Nanobody variants against a bacterial cupin

The nanobody covers a patch of strands and neighboring loops on a bacterial cupin type-2 domain-containing protein. This surface offers prolines, aliphatic side chains, exposed backbone and a few charged groups.

Target sequence: MSRLTTAAMLLLAAGTAHAQQTPPAAHVTPLMTKALADYPGKEGVMITVEYPPGGESQVHQHNAHAFVYVLEGSIVMGVRGGKTVTLTPGQTFYEGPDDIHTVSRNASVTNPAKFLVVLMKNSGEPISKPVH

Starting binder sequence: QVQLVESGGALVQPGGSLRLSCAASGFTFSRSFMRWYRQAPGKEREWVAGIVPGNGSTSYEDSVKGRFTISRDDARNTVYLQMNSLKPEDTAVYYCAKESLDPDDPPPRYWGQGTQVTVSS

Here is the predicted structure of the unmutated complex.
């Protein structure tokens, strides 16, 4: 994959032995799951997401109501057609079932970031899916 | 790579109990959200229960709440489903699944072959 990028860089330089051009992976910790008995077929899921310095997520969709609360560091969030915002601890972000989450990354290349996500979604369905 | 092997299904009488196991490999089980599903003949696969890592926060579909208990043993990479007060409606093939929580590691959901539970007199 990065070989085409490295081959393009061969006009300048070459190197792919440890070519880690992908951002560092998020660390997702599931905290709580609850079936919502008075909302049949719905569940709540609570997770935390930790980004290492420079970490980011791919473009994705949750098919859910997602509520974000920043715990540590700073993150950049945005959905297609909406504003891209930088969030610091105590600040929130929302994305709905039809939103495409186009920007989700650590705002820092030196410090980690952490945020809480609460999702309201159909029971048993995946938390996220890629977008074509 | 990811493998899930369900076992413990059997024929039991109504009111009986059964414990299912799901042995997992090929991923970090101790950090994974695990679920049980079931599929009765002629029906779609439906969610039954889920468990998060750590403190064991759990959730259940309404029809099994109070009768079924999901649990996990992280040292053995195994998730369990204890089924009490079994009813004929619980007859199904039971599957365990690993939930993908990382947007960068999305579906497909991984399933085993399932284990048959039959509740009849």

Numbering runs sequentially along each chain, not by an antibody scheme. The binder's CDR1 and CDR2 lie against the target strand from P30 to A35, and its framework meets target E43, S123 and G124. CDR3 reaches the target loops around Q58 and P126.

Every structure and binding outcome here is predicted by computation, not measured in a laboratory. Each variant is made from, and compared with, the best design so far, called the parent sequence.

1. Q: Binder S59 in CDR2 hydrogen-bonds to target T33 and rests against T33, K34 and A35. Does S59Q make the association less stable?

A: Yes, it is predicted to be far less stable. No reliable pose emerges, but glutamine is probably too long to reproduce serine's close approach to the strand.

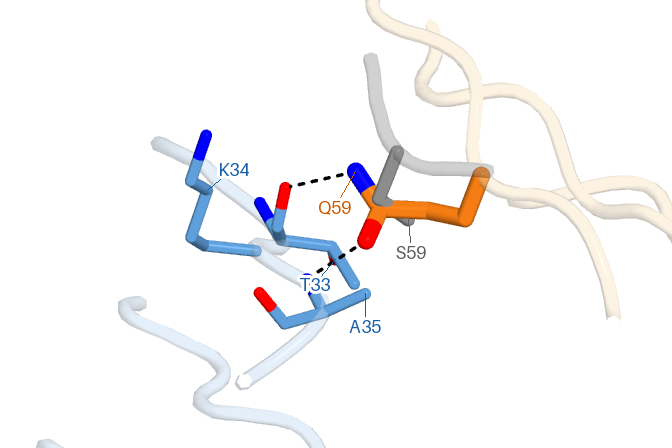
S59Q, with the old side chain in gray, the new one in orange, and target T33, K34 and A35 in blue. Each close-up shows one of several predicted models, with close polar atoms joined by dashes; only those that persist from model to model count as bonds in the text.

2. Q: Binder R31 in CDR1 grazes target H27 and P30, while L101 in CDR3 packs against target V28, P30 and I127. Is the variant with R31S and L101Q better, worse or a tie?

A: Far worse in predicted binding, with its placement uncertain. Putting a polar amide on a hydrophobic patch is a plausible cause, though neither edit is tested alone.

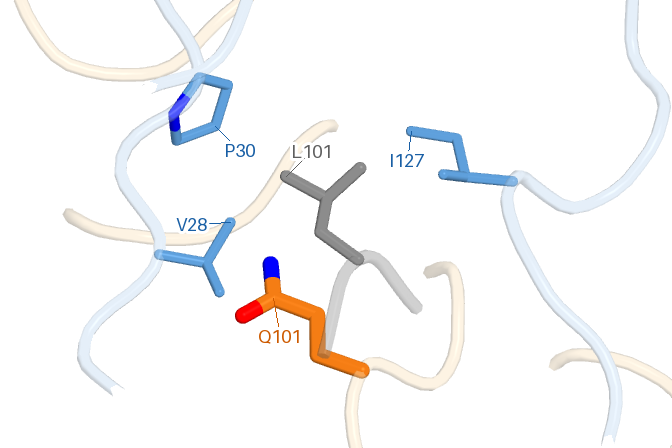
L101Q laid onto the parent's pose, with target V28, P30 and I127.

3. Q: Binder R31 lightly touches target H27 and P30, and binder S57 in CDR2 hydrogen-bonds to the backbone of target T33. Where does R31N with S57N stand relative to the parent sequence?

A: Far behind in predicted binding. The new contacts cannot be assigned, and either asparagine could disturb the fit along the strand.

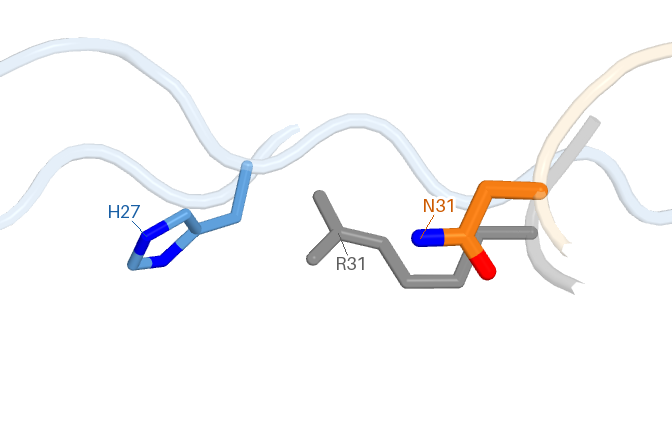
R31N beside target H27.

4. Q: Binder D104 in CDR3 lies against target S57 and hydrogen-bonds to the backbone of target Q58. If we make D104N, do we lose affinity?

A: Yes, predicted affinity falls. Asparagine keeps the size and removes the charge, but without a dependable pose the contacts offer no explanation.

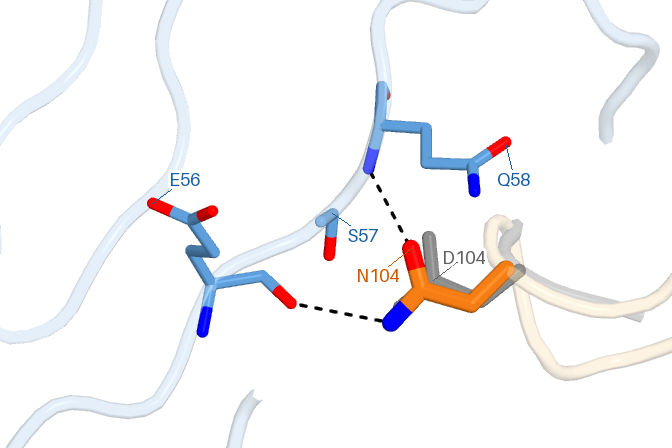
D104N beside target E56, S57 and Q58.

5. Q: Binder P107 in CDR3 sits against target P126. Determine whether binding rises after P107E.

A: No, computed binding falls steeply, and the complex is poorly defined. Proline restrains the backbone and supplies a nonpolar ring, so a flexible, charged glutamate may cost both loop shape and packing.

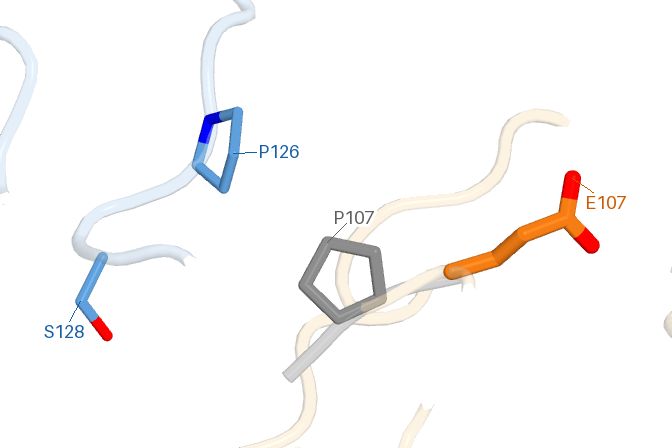
P107E beside target P126 and S128.

6. Q: Binder F33 in CDR1 packs against target P30, T33 and V45, while binder S59 hydrogen-bonds to T33 and touches target K34 and A35. Do F33N and S59Y make the association less stable?

A: Yes, the modelled association is far less stable and has no trustworthy geometry. Asparagine may cover too little nonpolar surface and tyrosine may crowd the strand, but their effects cannot be separated.

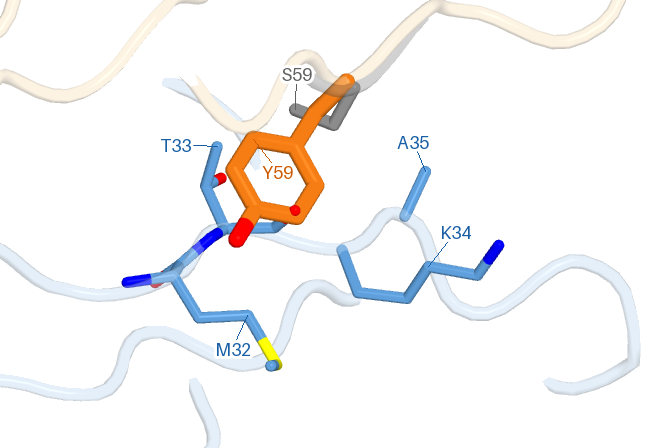
S59Y laid onto the parent's pose, with target M32, T33, K34 and A35.

7. Q: Binder S32 in CDR1 has no lasting target contact, and binder D104 touches target S57 and bonds to the Q58 backbone. Is the variant with S32A and D104N better, worse or a tie?

A: Better in predicted binding, so both edits enter the parent sequence. Binder A32 brushes target P30, and N104 hydrogen-bonds to the backbone of target E56 and Q58 while resting against target S57. Binder S59 loses its contact with target A35.

Since D104N alone does worse, S32A makes the difference when N104 is present. Its faint contact hardly explains that, although alanine might help settle CDR1. Whether S32A would help alone is untested.

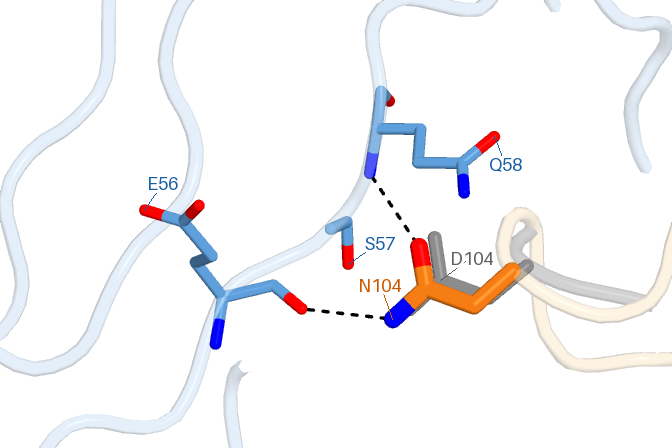
D104N in the paired variant, with target E56, S57 and Q58.

8. Q: Binder N55 in CDR2 makes no consistent contact with the target. Where does N55I stand relative to the parent sequence?

A: Far behind in predicted binding, with no clear docking position. Lost contacts cannot account for this. Asparagine tolerates turn conformations that β-branched isoleucine resists, so loop shape may be responsible.

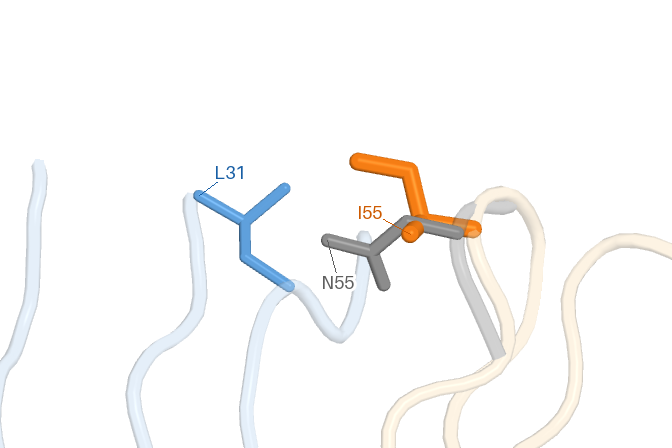
N55I laid onto the parent's pose, with target L31.

9. Q: Binder S57 hydrogen-bonds to the backbone of target T33. If we make S57N by itself, do we lose affinity?

A: Yes, predicted affinity falls sharply. The binder cannot be placed with confidence, but the longer side chain may not fit where CDR2 meets the strand.

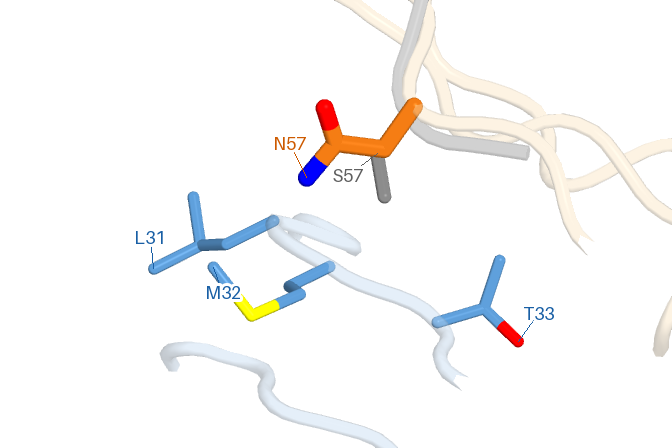
S57N laid onto the parent's pose, with target L31, M32 and T33.

10. Q: Binder R109 in CDR3 hydrogen-bonds to the backbone of target G124 and leans on P126. Determine whether binding rises after R109K.

A: No, modelled binding falls a long way, leaving the pose in doubt. Lysine keeps the positive charge, which suggests that arginine's reach or flat guanidinium group matters more than charge alone.

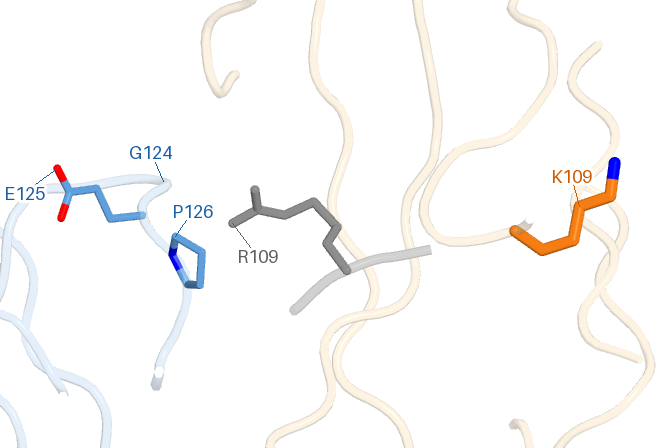
R109K laid onto the parent's pose, with target G124, E125 and P126.

11. Q: Consider again binder R109 and its contacts with target G124 and P126. Does R109Q make the association less stable?

A: Yes, it is computed to be far less stable. Q109 keeps no regular contact with the target. Glutamine can form hydrogen bonds, but it seems to offer too little reach or surface to engage this loop.

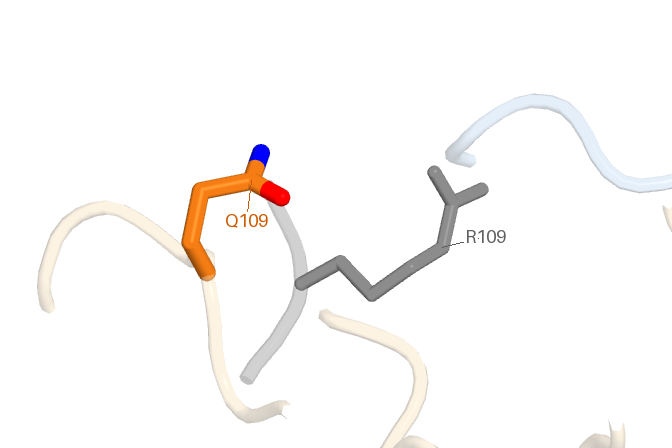
R109Q, with the parent laid onto the new pose and no target residue near enough to draw.

12. Q: Binder S57 holds the backbone of target T33 through a hydrogen bond. Is the S57G variant better, worse or a tie?

A: Better in predicted binding, and S57G joins the parent sequence. G57 only skims target T33, but neighboring binder G56 gains a backbone-to-backbone hydrogen bond with that residue. Glycine's small size and flexibility probably let CDR2 settle against the strand, which also fits the loss with the larger asparagine.

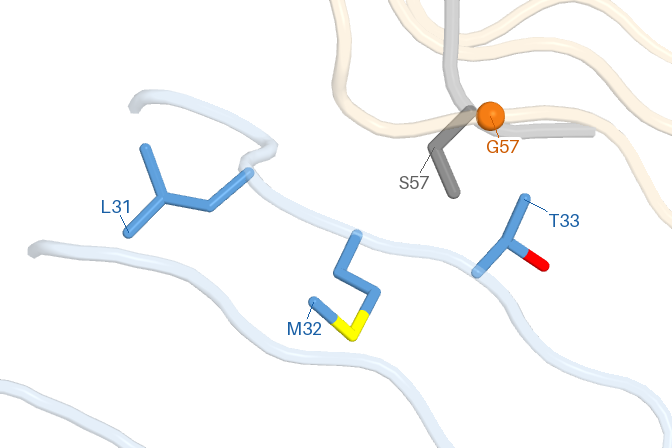
S57G beside target L31, M32 and T33.

13. Q: The ring of binder F33 lies against target P30, T33 and V45. Where does F33Y stand relative to the parent sequence?

A: Far behind in modelled binding, without a convincing pose. Tyrosine adds only a hydroxyl, so this largely nonpolar site may lack either room or a hydrogen-bond partner for it.

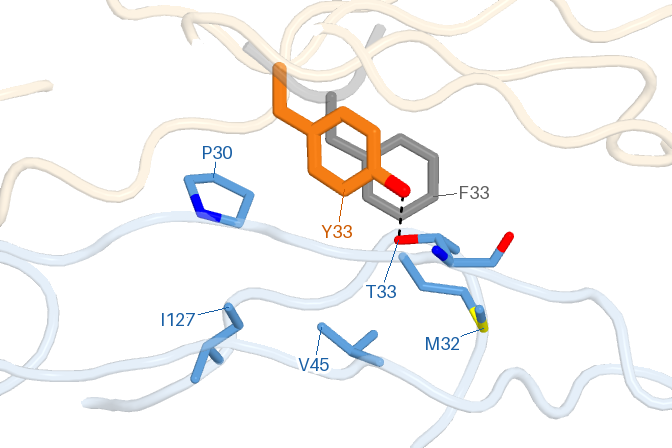
F33Y among target P30, M32, T33, V45 and I127.

14. Q: Binder F33 contacts target P30, T33 and V45, and binder P107 contacts target P126. If we make F33L and P107E, do we lose affinity?

A: Yes, expected affinity falls. L33 still packs against target P30 but loses T33 and V45, and E107 has no stable partner on the target. Reduced packing at both sites could contribute, although the share due to F33L is unknown.

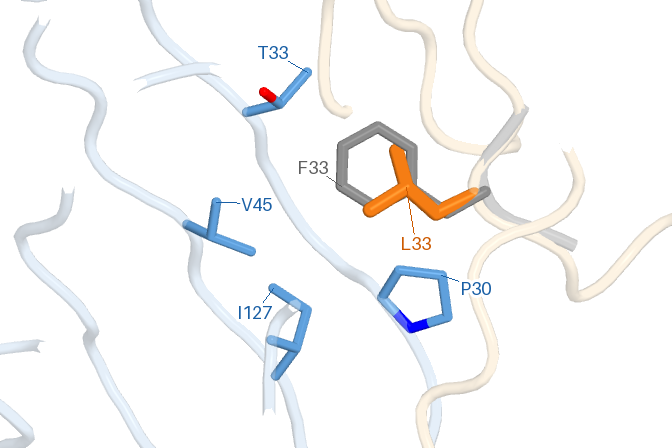
F33L among target P30, T33, V45 and I127.

15. Q: Binder S59 hydrogen-bonds to target T33 and, in the current parent sequence, lies against T33, K34 and A35. Binder E99 in CDR3 touches target I127 and bonds to its backbone. Determine whether binding rises after S59T and E99R.

A: No, predicted binding falls heavily, and the arrangement is unresolved. Threonine's extra methyl may crowd the strand, while arginine cannot accept a hydrogen bond as glutamate does. Either edit could be responsible.

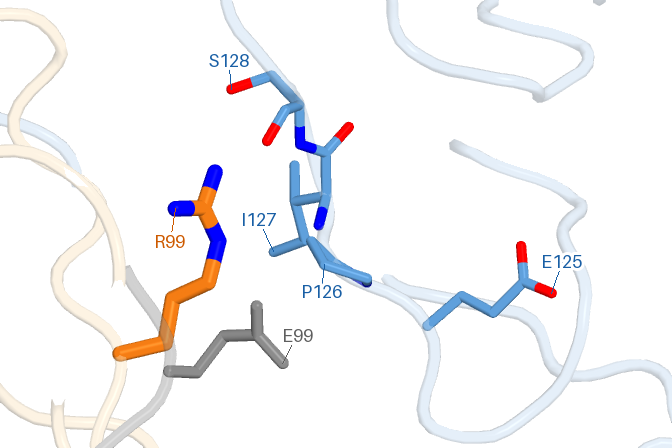
E99R laid onto the parent's pose, with target E125, P126, I127 and S128.

16. Q: Binder F33 covers target P30, T33 and V45, and binder G56 pairs its backbone with that of T33. Do F33D and G56V make the association less stable?

A: Yes, predicted stability drops greatly, and no firm contacts can be read. Aspartate would put a charge on nonpolar surface, and valine could distort the CDR2 turn. This variant does not distinguish the two.

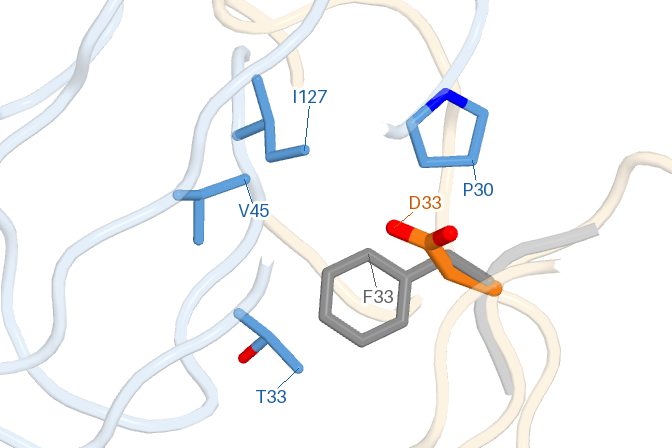
F33D laid onto the parent's pose, with target P30, T33, V45 and I127.

17. Q: In the parent sequence carrying S57G, binder R109 no longer contacts the target consistently. Is the R109F variant better, worse or a tie?

A: Better in predicted binding, and the edit is kept. F109 packs against target E125 and P126. Aromatic rings pair well with proline, and a broad, flat face probably supplies packing that lysine and glutamine cannot.

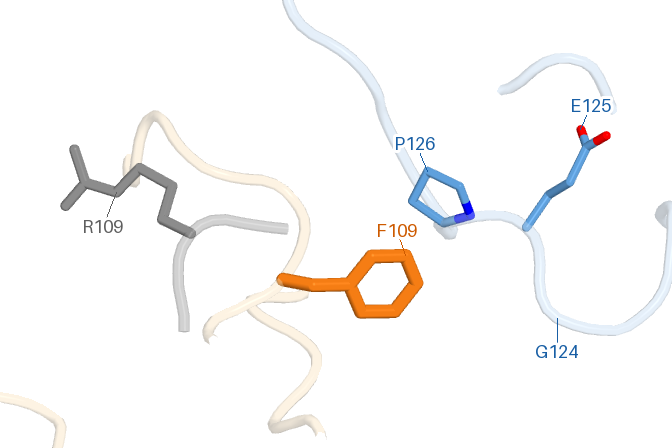
R109F, with the parent laid onto the new pose beside target G124, E125 and P126.

The best design carries S32A, S57G, D104N and R109F. It ranks far above the start in predicted binding, and its interface is modelled with confidence.

Final binder sequence: QVQLVESGGALVQPGGSLRLSCAASGFTFSRAFMRWYRQAPGKEREWVAGIVPGNGGTSYEDSVKGRFTISRDDARNTVYLQMNSLKPEDTAVYYCAKESLDPNDPPPFYWGQGTQVTVSS

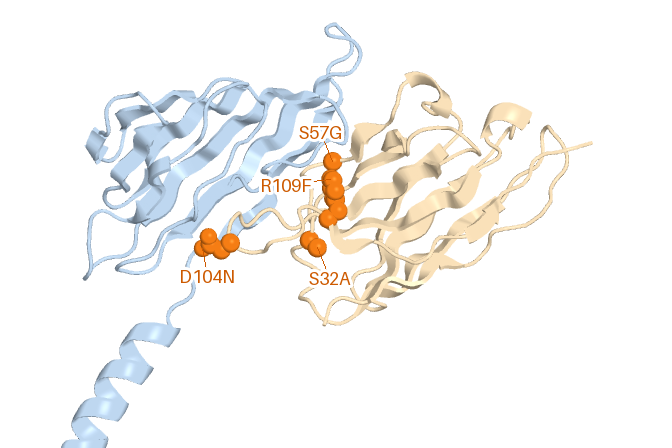
The final complex, with the target in pale blue, the binder in pale orange and side chains that differ from the start as orange spheres.

Against this target, the predictions favor nonpolar cover for the patch formed by V28, P30, V45 and I127. Binder F33 and L101 provide it, with V52 and P53 also meeting P30. Along the target strand at T33, they favor small binder residues: G56 for backbone pairing, G57 for a close approach and S59 for a short hydrogen-bonding side chain.

At target P126, the models favor rings, here binder P108 and F109. Binder N104, favored only alongside A32, bonds to the backbone of target E56 and Q58. Other polar links in the final model join binder E99 to the target I127 backbone, binder Y37 to the target G124 backbone and binder R31 to target H27, with a salt bridge from binder R35 to target E43. None of these other links is tested in isolation.

The predictions argue against a hydroxyl on binder F33, longer side chains at 57 or 59, and lysine or glutamine at 109. They also favor keeping binder N55 and P107, which may shape their loops even without a steady hold on the target in the final complex.